# Fitting a helical minibinder to a PpiC domain

How can a small helical protein cover a greasy patch while also satisfying the charges and backbone groups around it? Burying hydrocarbon is favorable, but a polar group that loses its water needs a new partner. This was the problem posed by our target, a PpiC domain-containing protein from Pseudomonadota. All structures and outcomes here were computed, and none was checked by experiment.

The target sequence: MAPGDHSLPIQSGSGFHIIRLNEVRGVEPVLEDQMRIRHILLRPNELMDAPAVRQRLTGLRDDILAGDEFAAVARSVSEDPVSAADGGDLGWTPRGVFVPEFEQVIDTLEIGQLSLPFETRYGWHIAELLETRTHDTTDEVRELQCVERVRASKMEEEQMLWLRRLRDEAFVEIRL

The starting binder, 63 residues long: SLSARERYLLRALARLIRRAREAARSPEEFERALEAVERKLGRIPPDEITYQDLSEIAREVMQ

Co-folded model of the target and the binder:
């Protein structure tokens, strides 16, 4: 087997490839505790103040407990543009994604429990804890790390082009 | 390396891009959505991306 047909550090064909594969597979698993959450966000404004928003969420909560579909209500009324079209479903989330006041309320919920209305800096919410899990995210971490390295490299390239352009045009008004 | 928070937010962003593609009525509408995403990402370090950043992107690309 030709030495140039492999990237192993040892000049041995089959042995070289085996050593490299073992090194790659030596990466420890990435395990994450995750929660499946859905929520409805309403924001106070000049037409509907905080007490009115809270009261509306109480009514929506009561309707959901009486049988209304949470997802349909969320699609209809939620003001969170990230999740409203998904029926309020935030998907599998680790800790640290949301503001602390949101996560503090989620921490008080049992699985399947729908919260009372609560306030965060973004407005008023009701939220439901759907599931919890510990997930092996090793492949997702590897995949997303590749995407981020490409994006970071693109950013550095653009910064280098900007700096080179500024240097080449140092005697010209460089913008604003 | 990316934190669990960063990975979540990037996956949520990918989902928003897919929805914008499915909702776009023309190639130009989708291209504007991609430009908004690239503009926002190009100005924010990966470890500083927030849920609010996604909300801002979503408002721009879904409306």
């Amino acid at each position: 087997m030709a030495p140039g047909d492999h990237s192993l550090p040892i000049q041995s064909g089959s042995g070289f490839h085996i050593i490299r594969l073992n090194e790659v597979r030596g990466v420890e698993p990435v395990l994450e505790d995750q929660m499946r959450i859905r929520h409805i966000l309403l924001r106070p404004n000049e037409l509907m103040d905080a007490p009115a928003v809270r009261q509306r969420l109480t009514g929506l909560r009561d309707d959901i407990l009486a049988g209304d579909e949470f997802a349909a209500v969320a699609r209809s009324v939620s003001e969170d543009p990230v999740s409203a079209a998904d029926g309020g479903d935030l998907g599998w989330t680790p800790r640290g994604v949301f503001v602390p006041e949101f996560e503090q309320v989620i921490d008080t919920l049992e699985i399947g429990q729908l919260s009372l209305p609560f306030e965060t800096r973004y407005g008023w919410h009701i939220a439901e804890l759907l599931e919890t899990r510990t997930h092996d995210t090793t492949d997702e971490v590897r995949e997303l790390q590749c995407v981020e390295r490409v994006r970071a490299s693109k950013m550095e390239e653009e910064q280098m082009l900007w700096l080179r352009r500024l240097r080449d045009e140092a005697f010209v008004e460089i913008r604003l | 390396s990316l934190s669990a928070r960063e990975r979540y937010l990037l996956r949520a962003l990918a989902r928003l891009i897919r929805r914008a593609r499915e909702a776009a009525r023309s190639p130009e509408e989708f291209e504007r959505a991609l430009e908004a995403v690239e503009r926002k990402l190009g100005r924010i370090p990966p470890d500083e991306i927030t849920y609010q950043d996604l909300s801002e992107i979503a408002r721009e690309v879904m409306q």

In the starting model, Tyr8 on the binder's first helix lay against the target's Trp92, Pro94 and Val97. From the third helix, Tyr51 reached the target's Asp80, Val82, Leu90 and Phe98. This binder was our initial working design.

## Around the target's Asp80 loop

Round 1 put lysine in place of Arg15 and tryptophan in place of Tyr51, and was predicted to destabilize the complex. Arg15 had no steady partner, whereas Tyr51 had hydrogen-bonded to the target's Asp80 amid hydrophobic neighbors. Tryptophan's extra bulk and missing hydroxyl may have mattered, but the variant could not be placed reliably.

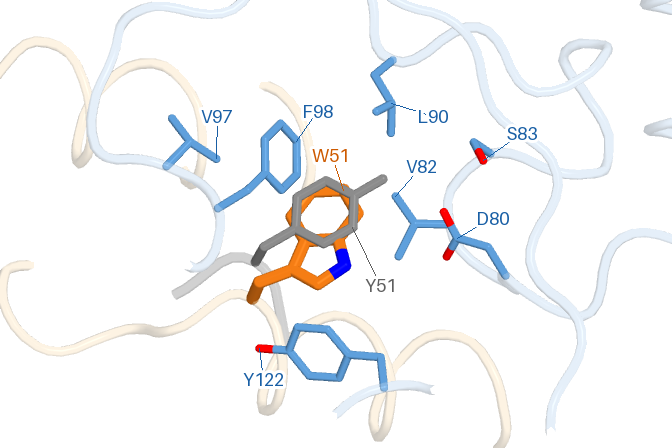
Tryptophan (new, orange) in place of Tyr51 (old, gray), with target residues including Asp80, Val82, Leu90 and Phe98 in blue. Dashes in these pictures mark polar contacts in a single prediction; the text counts only contacts that most of the models share.

With valine in place of Ala58, round 2 left predicted stability essentially unchanged. Alanine had rested on the target's Pro81, which valine only grazed. The binder shifted, trading some contacts for others, and we kept alanine.

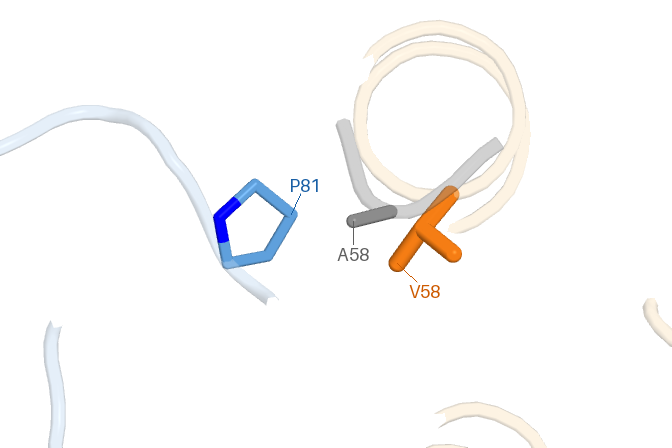
Valine in place of Ala58 beside target Pro81, with the old binder superimposed on the new pose.

Round 3 combined isoleucine in place of Leu41 with arginine in place of Leu54, and the prediction was a strongly destabilized complex. Leu41 had made no lasting target contact, and Leu54 only brushed the target's Val82. The variant had no dependable pose, and these sparse contacts did not explain why.

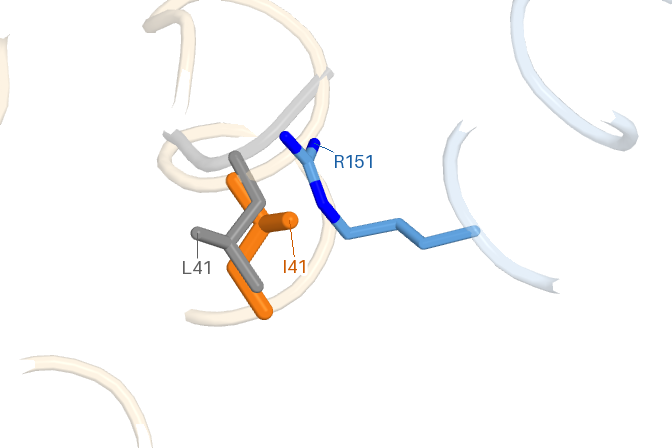
Isoleucine in place of Leu41 near target Arg151, with the variant overlaid on the earlier pose.

In round 4, glutamine in place of Arg19 was predicted to stabilize the complex. A salt bridge to the target's Asp86 gave way to a hydrogen bond with the backbone of its Pro81. The binder also moved, bringing Leu9 onto target Val97 and Thr50 onto target Phe98, so the benefit may have come from the overall fit. This became the working design.

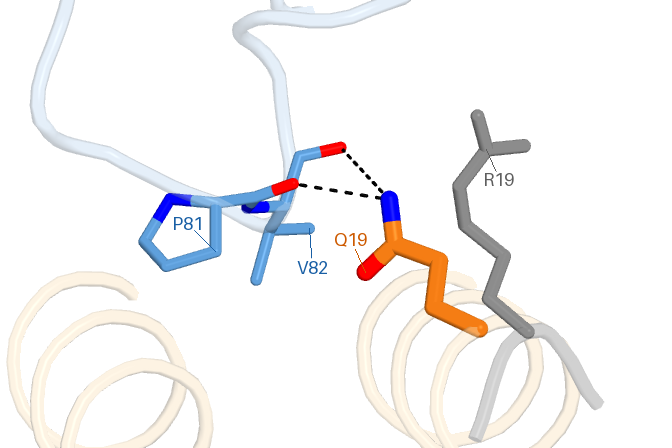
Glutamine in place of Arg19 near target Pro81 and Val82, with the old binder superimposed on the new pose.

## The surface around target Arg43 and Tyr122

Round 5 introduced histidine in place of Tyr51 and isoleucine in place of Glu56. Together they were predicted to destabilize the complex greatly. Histidine retained tyrosine's contacts, and isoleucine still touched the target's Tyr122, but glutamate's salt bridge to target Arg43 disappeared. So did the bridge from binder Arg7 to target Glu32, making lost charge pairing a plausible cause.

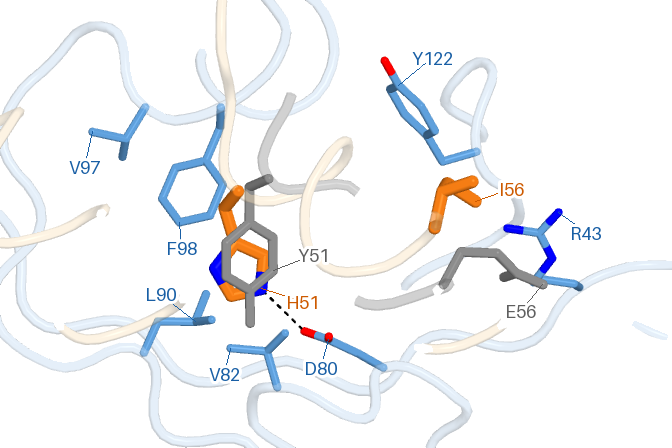
Histidine in place of Tyr51 and isoleucine in place of Glu56, with target Arg43, Asp80, Phe98 and Tyr122.

Histidine in place of Ser55 and tryptophan in place of Glu56, in round 6, brought a large predicted destabilization. Serine had hydrogen-bonded to the target's Asp80, and glutamate had paired with its Arg43. Bulky rings may have crowded this polar patch, though no trustworthy arrangement emerged to show it.

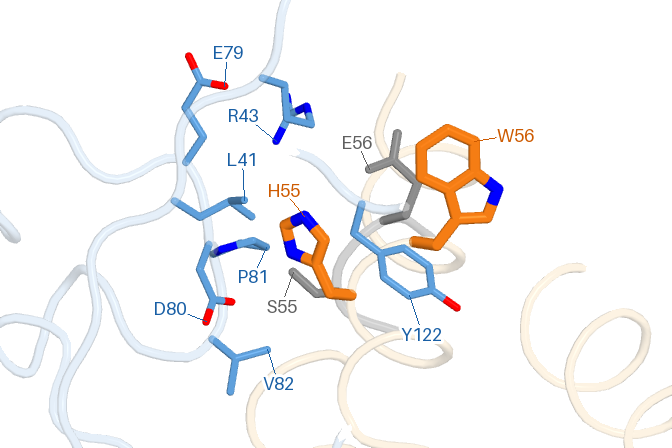
Histidine in place of Ser55 and tryptophan in place of Glu56, with target Arg43, Asp80 and Tyr122.

Round 7 tried proline in place of Ala4 and glutamate in place of Gln52, which were predicted to destabilize the complex severely. Proline preserved alanine's contacts. Glutamine, however, had lain against the target's Phe98, Val99 and Tyr122 and hydrogen-bonded to the Val99 backbone, while glutamate, in a shifted pose, kept only Tyr122. A carboxylate cannot donate hydrogen bonds and is costly to bury, which may explain that retreat.

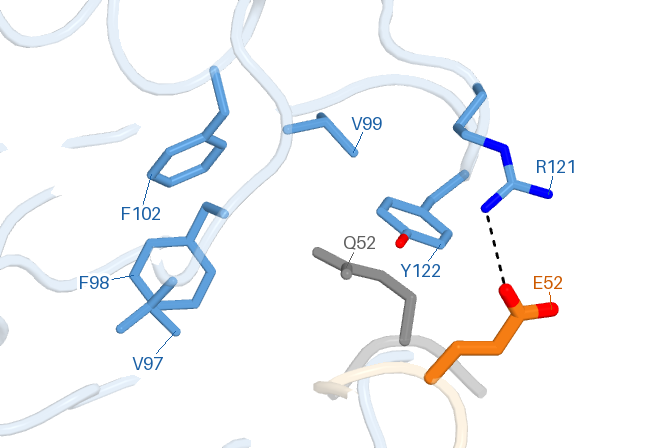
Glutamate in place of Gln52, with target Phe98, Val99 and Tyr122.

For round 8, the edits were histidine in place of Arg7 and leucine in place of Thr50. The complex was predicted to be far less stable, and the binder's position became uncertain. Arg7 had formed a salt bridge with target Glu32, which a shorter, mostly neutral histidine would struggle to maintain. Leucine may also have fitted poorly where threonine had met target Phe98 and Val99.

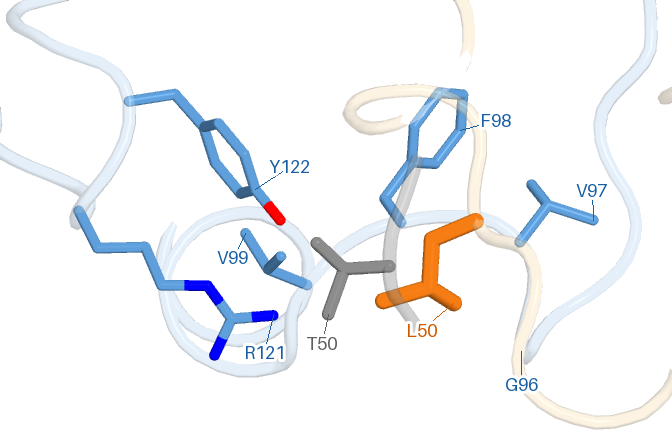
Leucine in place of Thr50, with target Val97, Phe98 and Val99.

Round 9, with proline in place of Asp53 and threonine in place of Ser55, was predicted to destabilize the complex. Proline touched target Tyr122 but lacked aspartate's hydrogen bond to it. Threonine exchanged serine's hydrogen bond to target Asp80 for bonding to target Arg43. The binder shifted and its Arg7 lost target Glu32, so the new contacts apparently did not repay the losses.

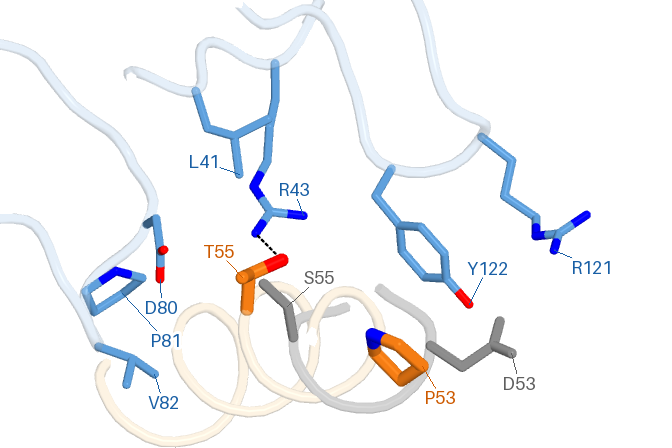
Proline in place of Asp53 and threonine in place of Ser55, with target Arg43, Asp80 and Tyr122.

## The target's stretch from Leu90 to Phe98

Round 10 put lysine in place of Tyr8 and leucine in place of Tyr51, and predicted stability fell sharply. Lysine kept the hydrogen bond to the target's Leu90 backbone but lost its Val97. Leucine stayed by target Val97 and Phe98 while losing Asp80, Val82 and Leu90. Neither seemed to match tyrosine's combination of a broad ring and a polar tip.

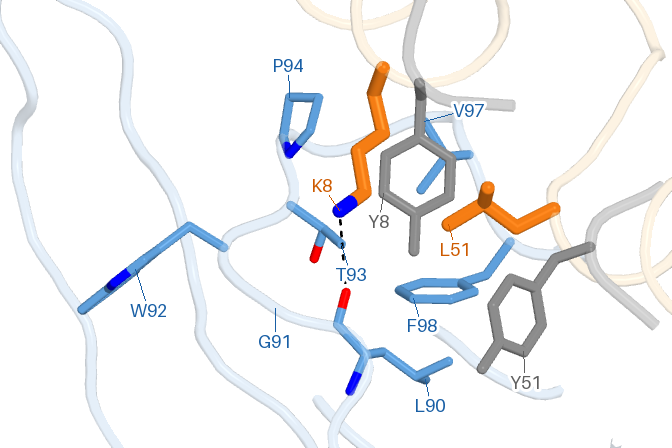
Lysine in place of Tyr8 and leucine in place of Tyr51, with target Leu90, Pro94, Val97 and Phe98.

In round 11, tryptophan in place of Ala4 and histidine in place of Arg5 were predicted to destabilize the complex substantially. Alanine had nestled against the target's Glu32 and Pro94, and arginine had hydrogen-bonded to its Gly96 backbone. Crowding and lost reach were possible causes, but there was no credible pose to inspect.

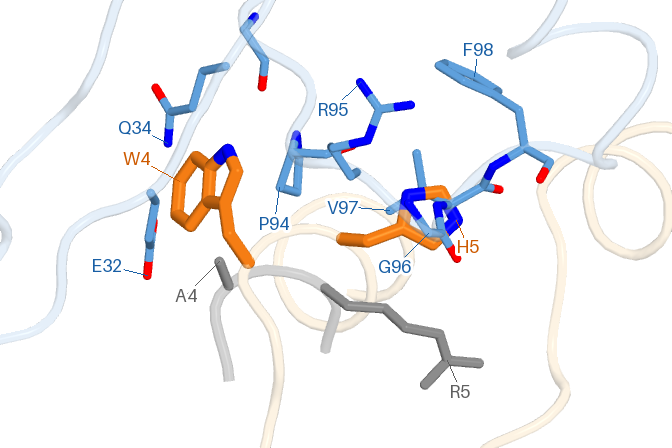
Tryptophan in place of Ala4 and histidine in place of Arg5, overlaid on the earlier pose near target Glu32, Pro94 and Gly96.

## The charged rim and its hydrophobic neighbors

Round 12 paired phenylalanine in place of Arg59 with lysine in place of Glu60, and was predicted to stabilize the complex. Arg59 had held a positive charge close to the target's Arg43. Phenylalanine lay against target Arg43, Glu79 and Pro81, plausibly relieving repulsion while preserving packing. Position 60 had no steady target contact before or after, though its contribution was not isolated. Both edits entered the working design.

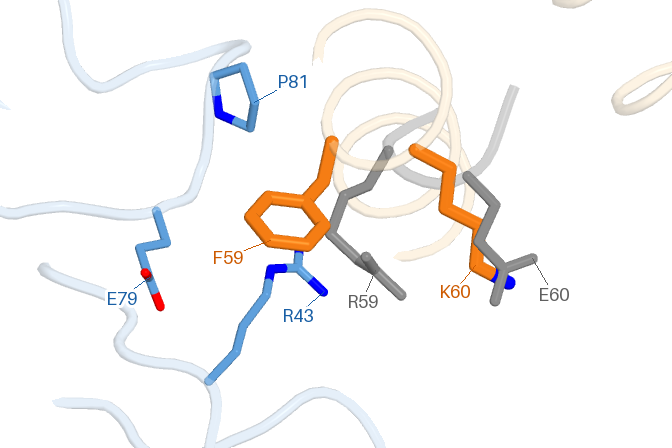
Phenylalanine in place of Arg59 and lysine in place of Glu60, with target Arg43, Glu79 and Pro81.

Leucine in place of Tyr8 and histidine in place of Arg15 followed in round 13, with a large predicted loss of stability. Leucine touched target Val97 and Phe98 but gave up Trp92, Thr93, Pro94 and the hydrogen bond to Leu90. Arg15 by now reached target Asp86 and the backbones of Val82 and Asp89, whereas histidine merely leaned on Pro81 and Val82. Either loss could have mattered.

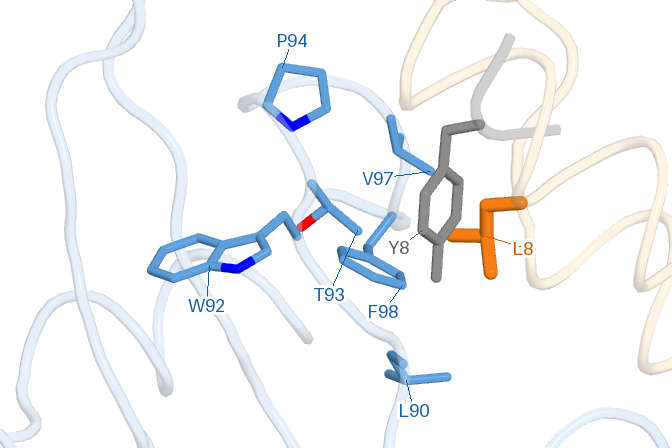
Leucine in place of Tyr8, with target Leu90, Trp92, Val97 and Phe98.

Round 14 put arginine in place of Gln19 and alanine in place of Glu38, a combination predicted to stabilize the complex. Glutamine had lost its backbone hydrogen bond in round 12 and only skimmed target Pro81 and Ala85. Arginine restored the salt bridge to target Asp86, alanine surrendered one to target Arg167, and the pose shifted. Both edits were kept. Taken with round 4, this suggested that the preference at position 19 depended on its surroundings, or that Ala38 supplied the gain.

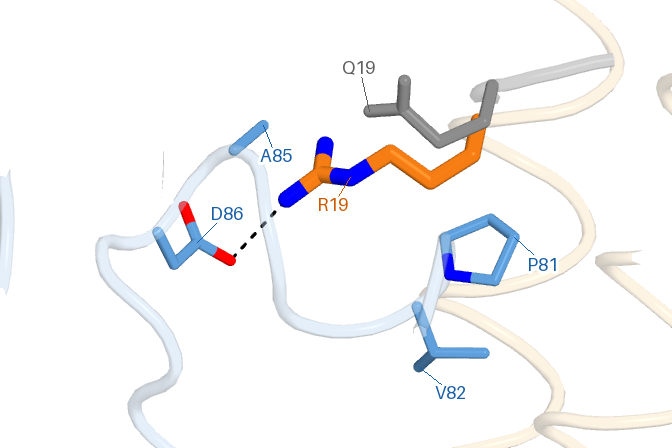
Arginine in place of Gln19, with target Pro81, Ala85 and Asp86.

With arginine in place of Ala4 and lysine in place of Ala58, round 15 was predicted to destabilize the complex greatly. Ala4 had sat against target Glu32 and Pro94, and Ala58 against target Pro81. The variant found no convincing placement, perhaps because long, charged chains did not fit these close approaches.

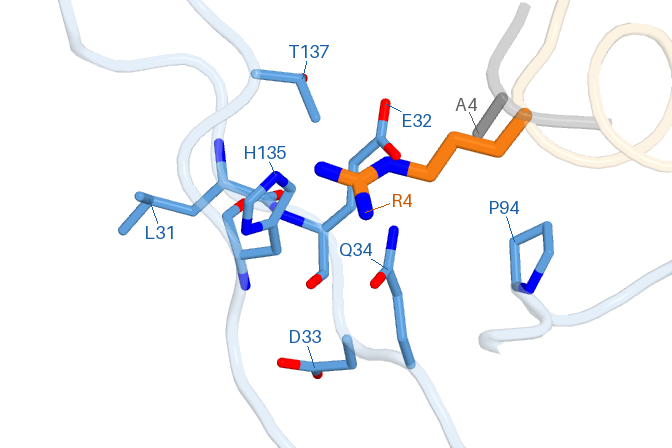
Arginine in place of Ala4, overlaid on the earlier pose near target Glu32 and Pro94.

Round 16 made a single edit, isoleucine in place of Tyr8, and strong destabilization was predicted. Tyrosine had spanned the target's Trp92, Thr93, Pro94 and Val97 while hydrogen-bonding to its Leu90 backbone. With isoleucine, the binder could not be reliably positioned. Here the effect belonged to position 8 alone, probably through loss of the ring, the hydroxyl or both.

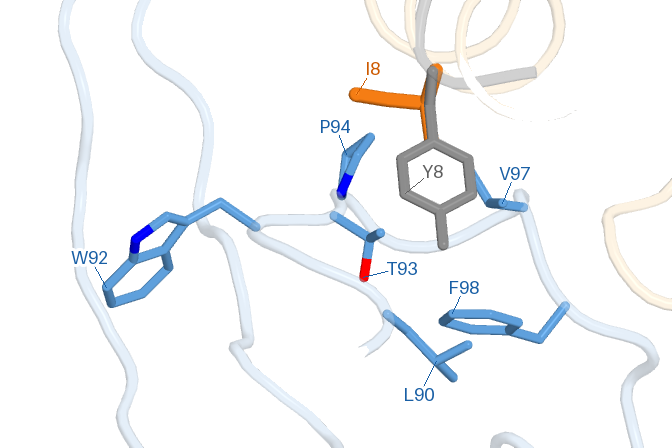
Isoleucine in place of Tyr8, with target Leu90, Trp92, Pro94 and Val97.

## The whole interface

The best design came from round 14 and was predicted to form a far more stable complex than the starting binder, with a confidently modelled interface. It carried Ala38, Phe59 and Lys60, while position 19 had returned to arginine.

Its sequence: SLSARERYLLRALARLIRRAREAARSPEEFERALEAVARKLGRIPPDEITYQDLSEIAFKVMQ

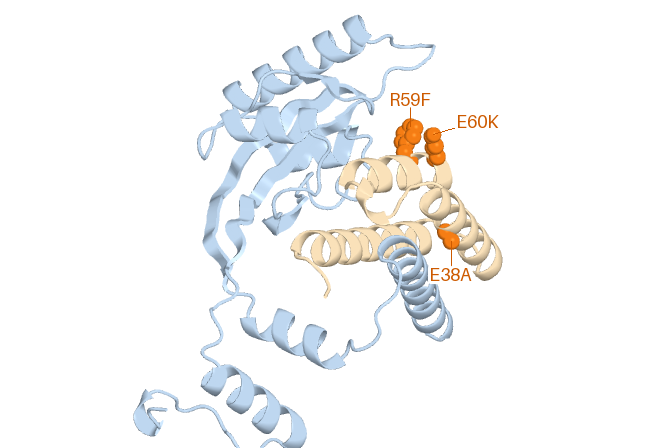
The final complex, with the target pale blue, the binder pale orange and side chains that differ from the start as orange spheres.

What did this target want from a binder? The predictions favored tyrosines at binder positions 8 and 51, each covering hydrophobic surface while making a hydrogen bond, with the cleanest evidence at position 8. Around them, the favored design matched charges: Arg7 with target Glu32, Arg15 and Arg19 with target Asp86, and Glu56 with target Arg43. The binder's Gln52, Asp53 and Ser55 supplied hydrogen bonds, Thr50 added packing, and the uncharged Phe59 lay beside target Arg43.

Mostly on the evidence of paired edits, the predictions argued against large side chains at binder positions 4, 55 and 58, a positive charge at 59, and giving up the salt bridges at 7 and 56. Overall, they favored an aromatic center, small residues where the proteins approached closely, and polar partners along the rim.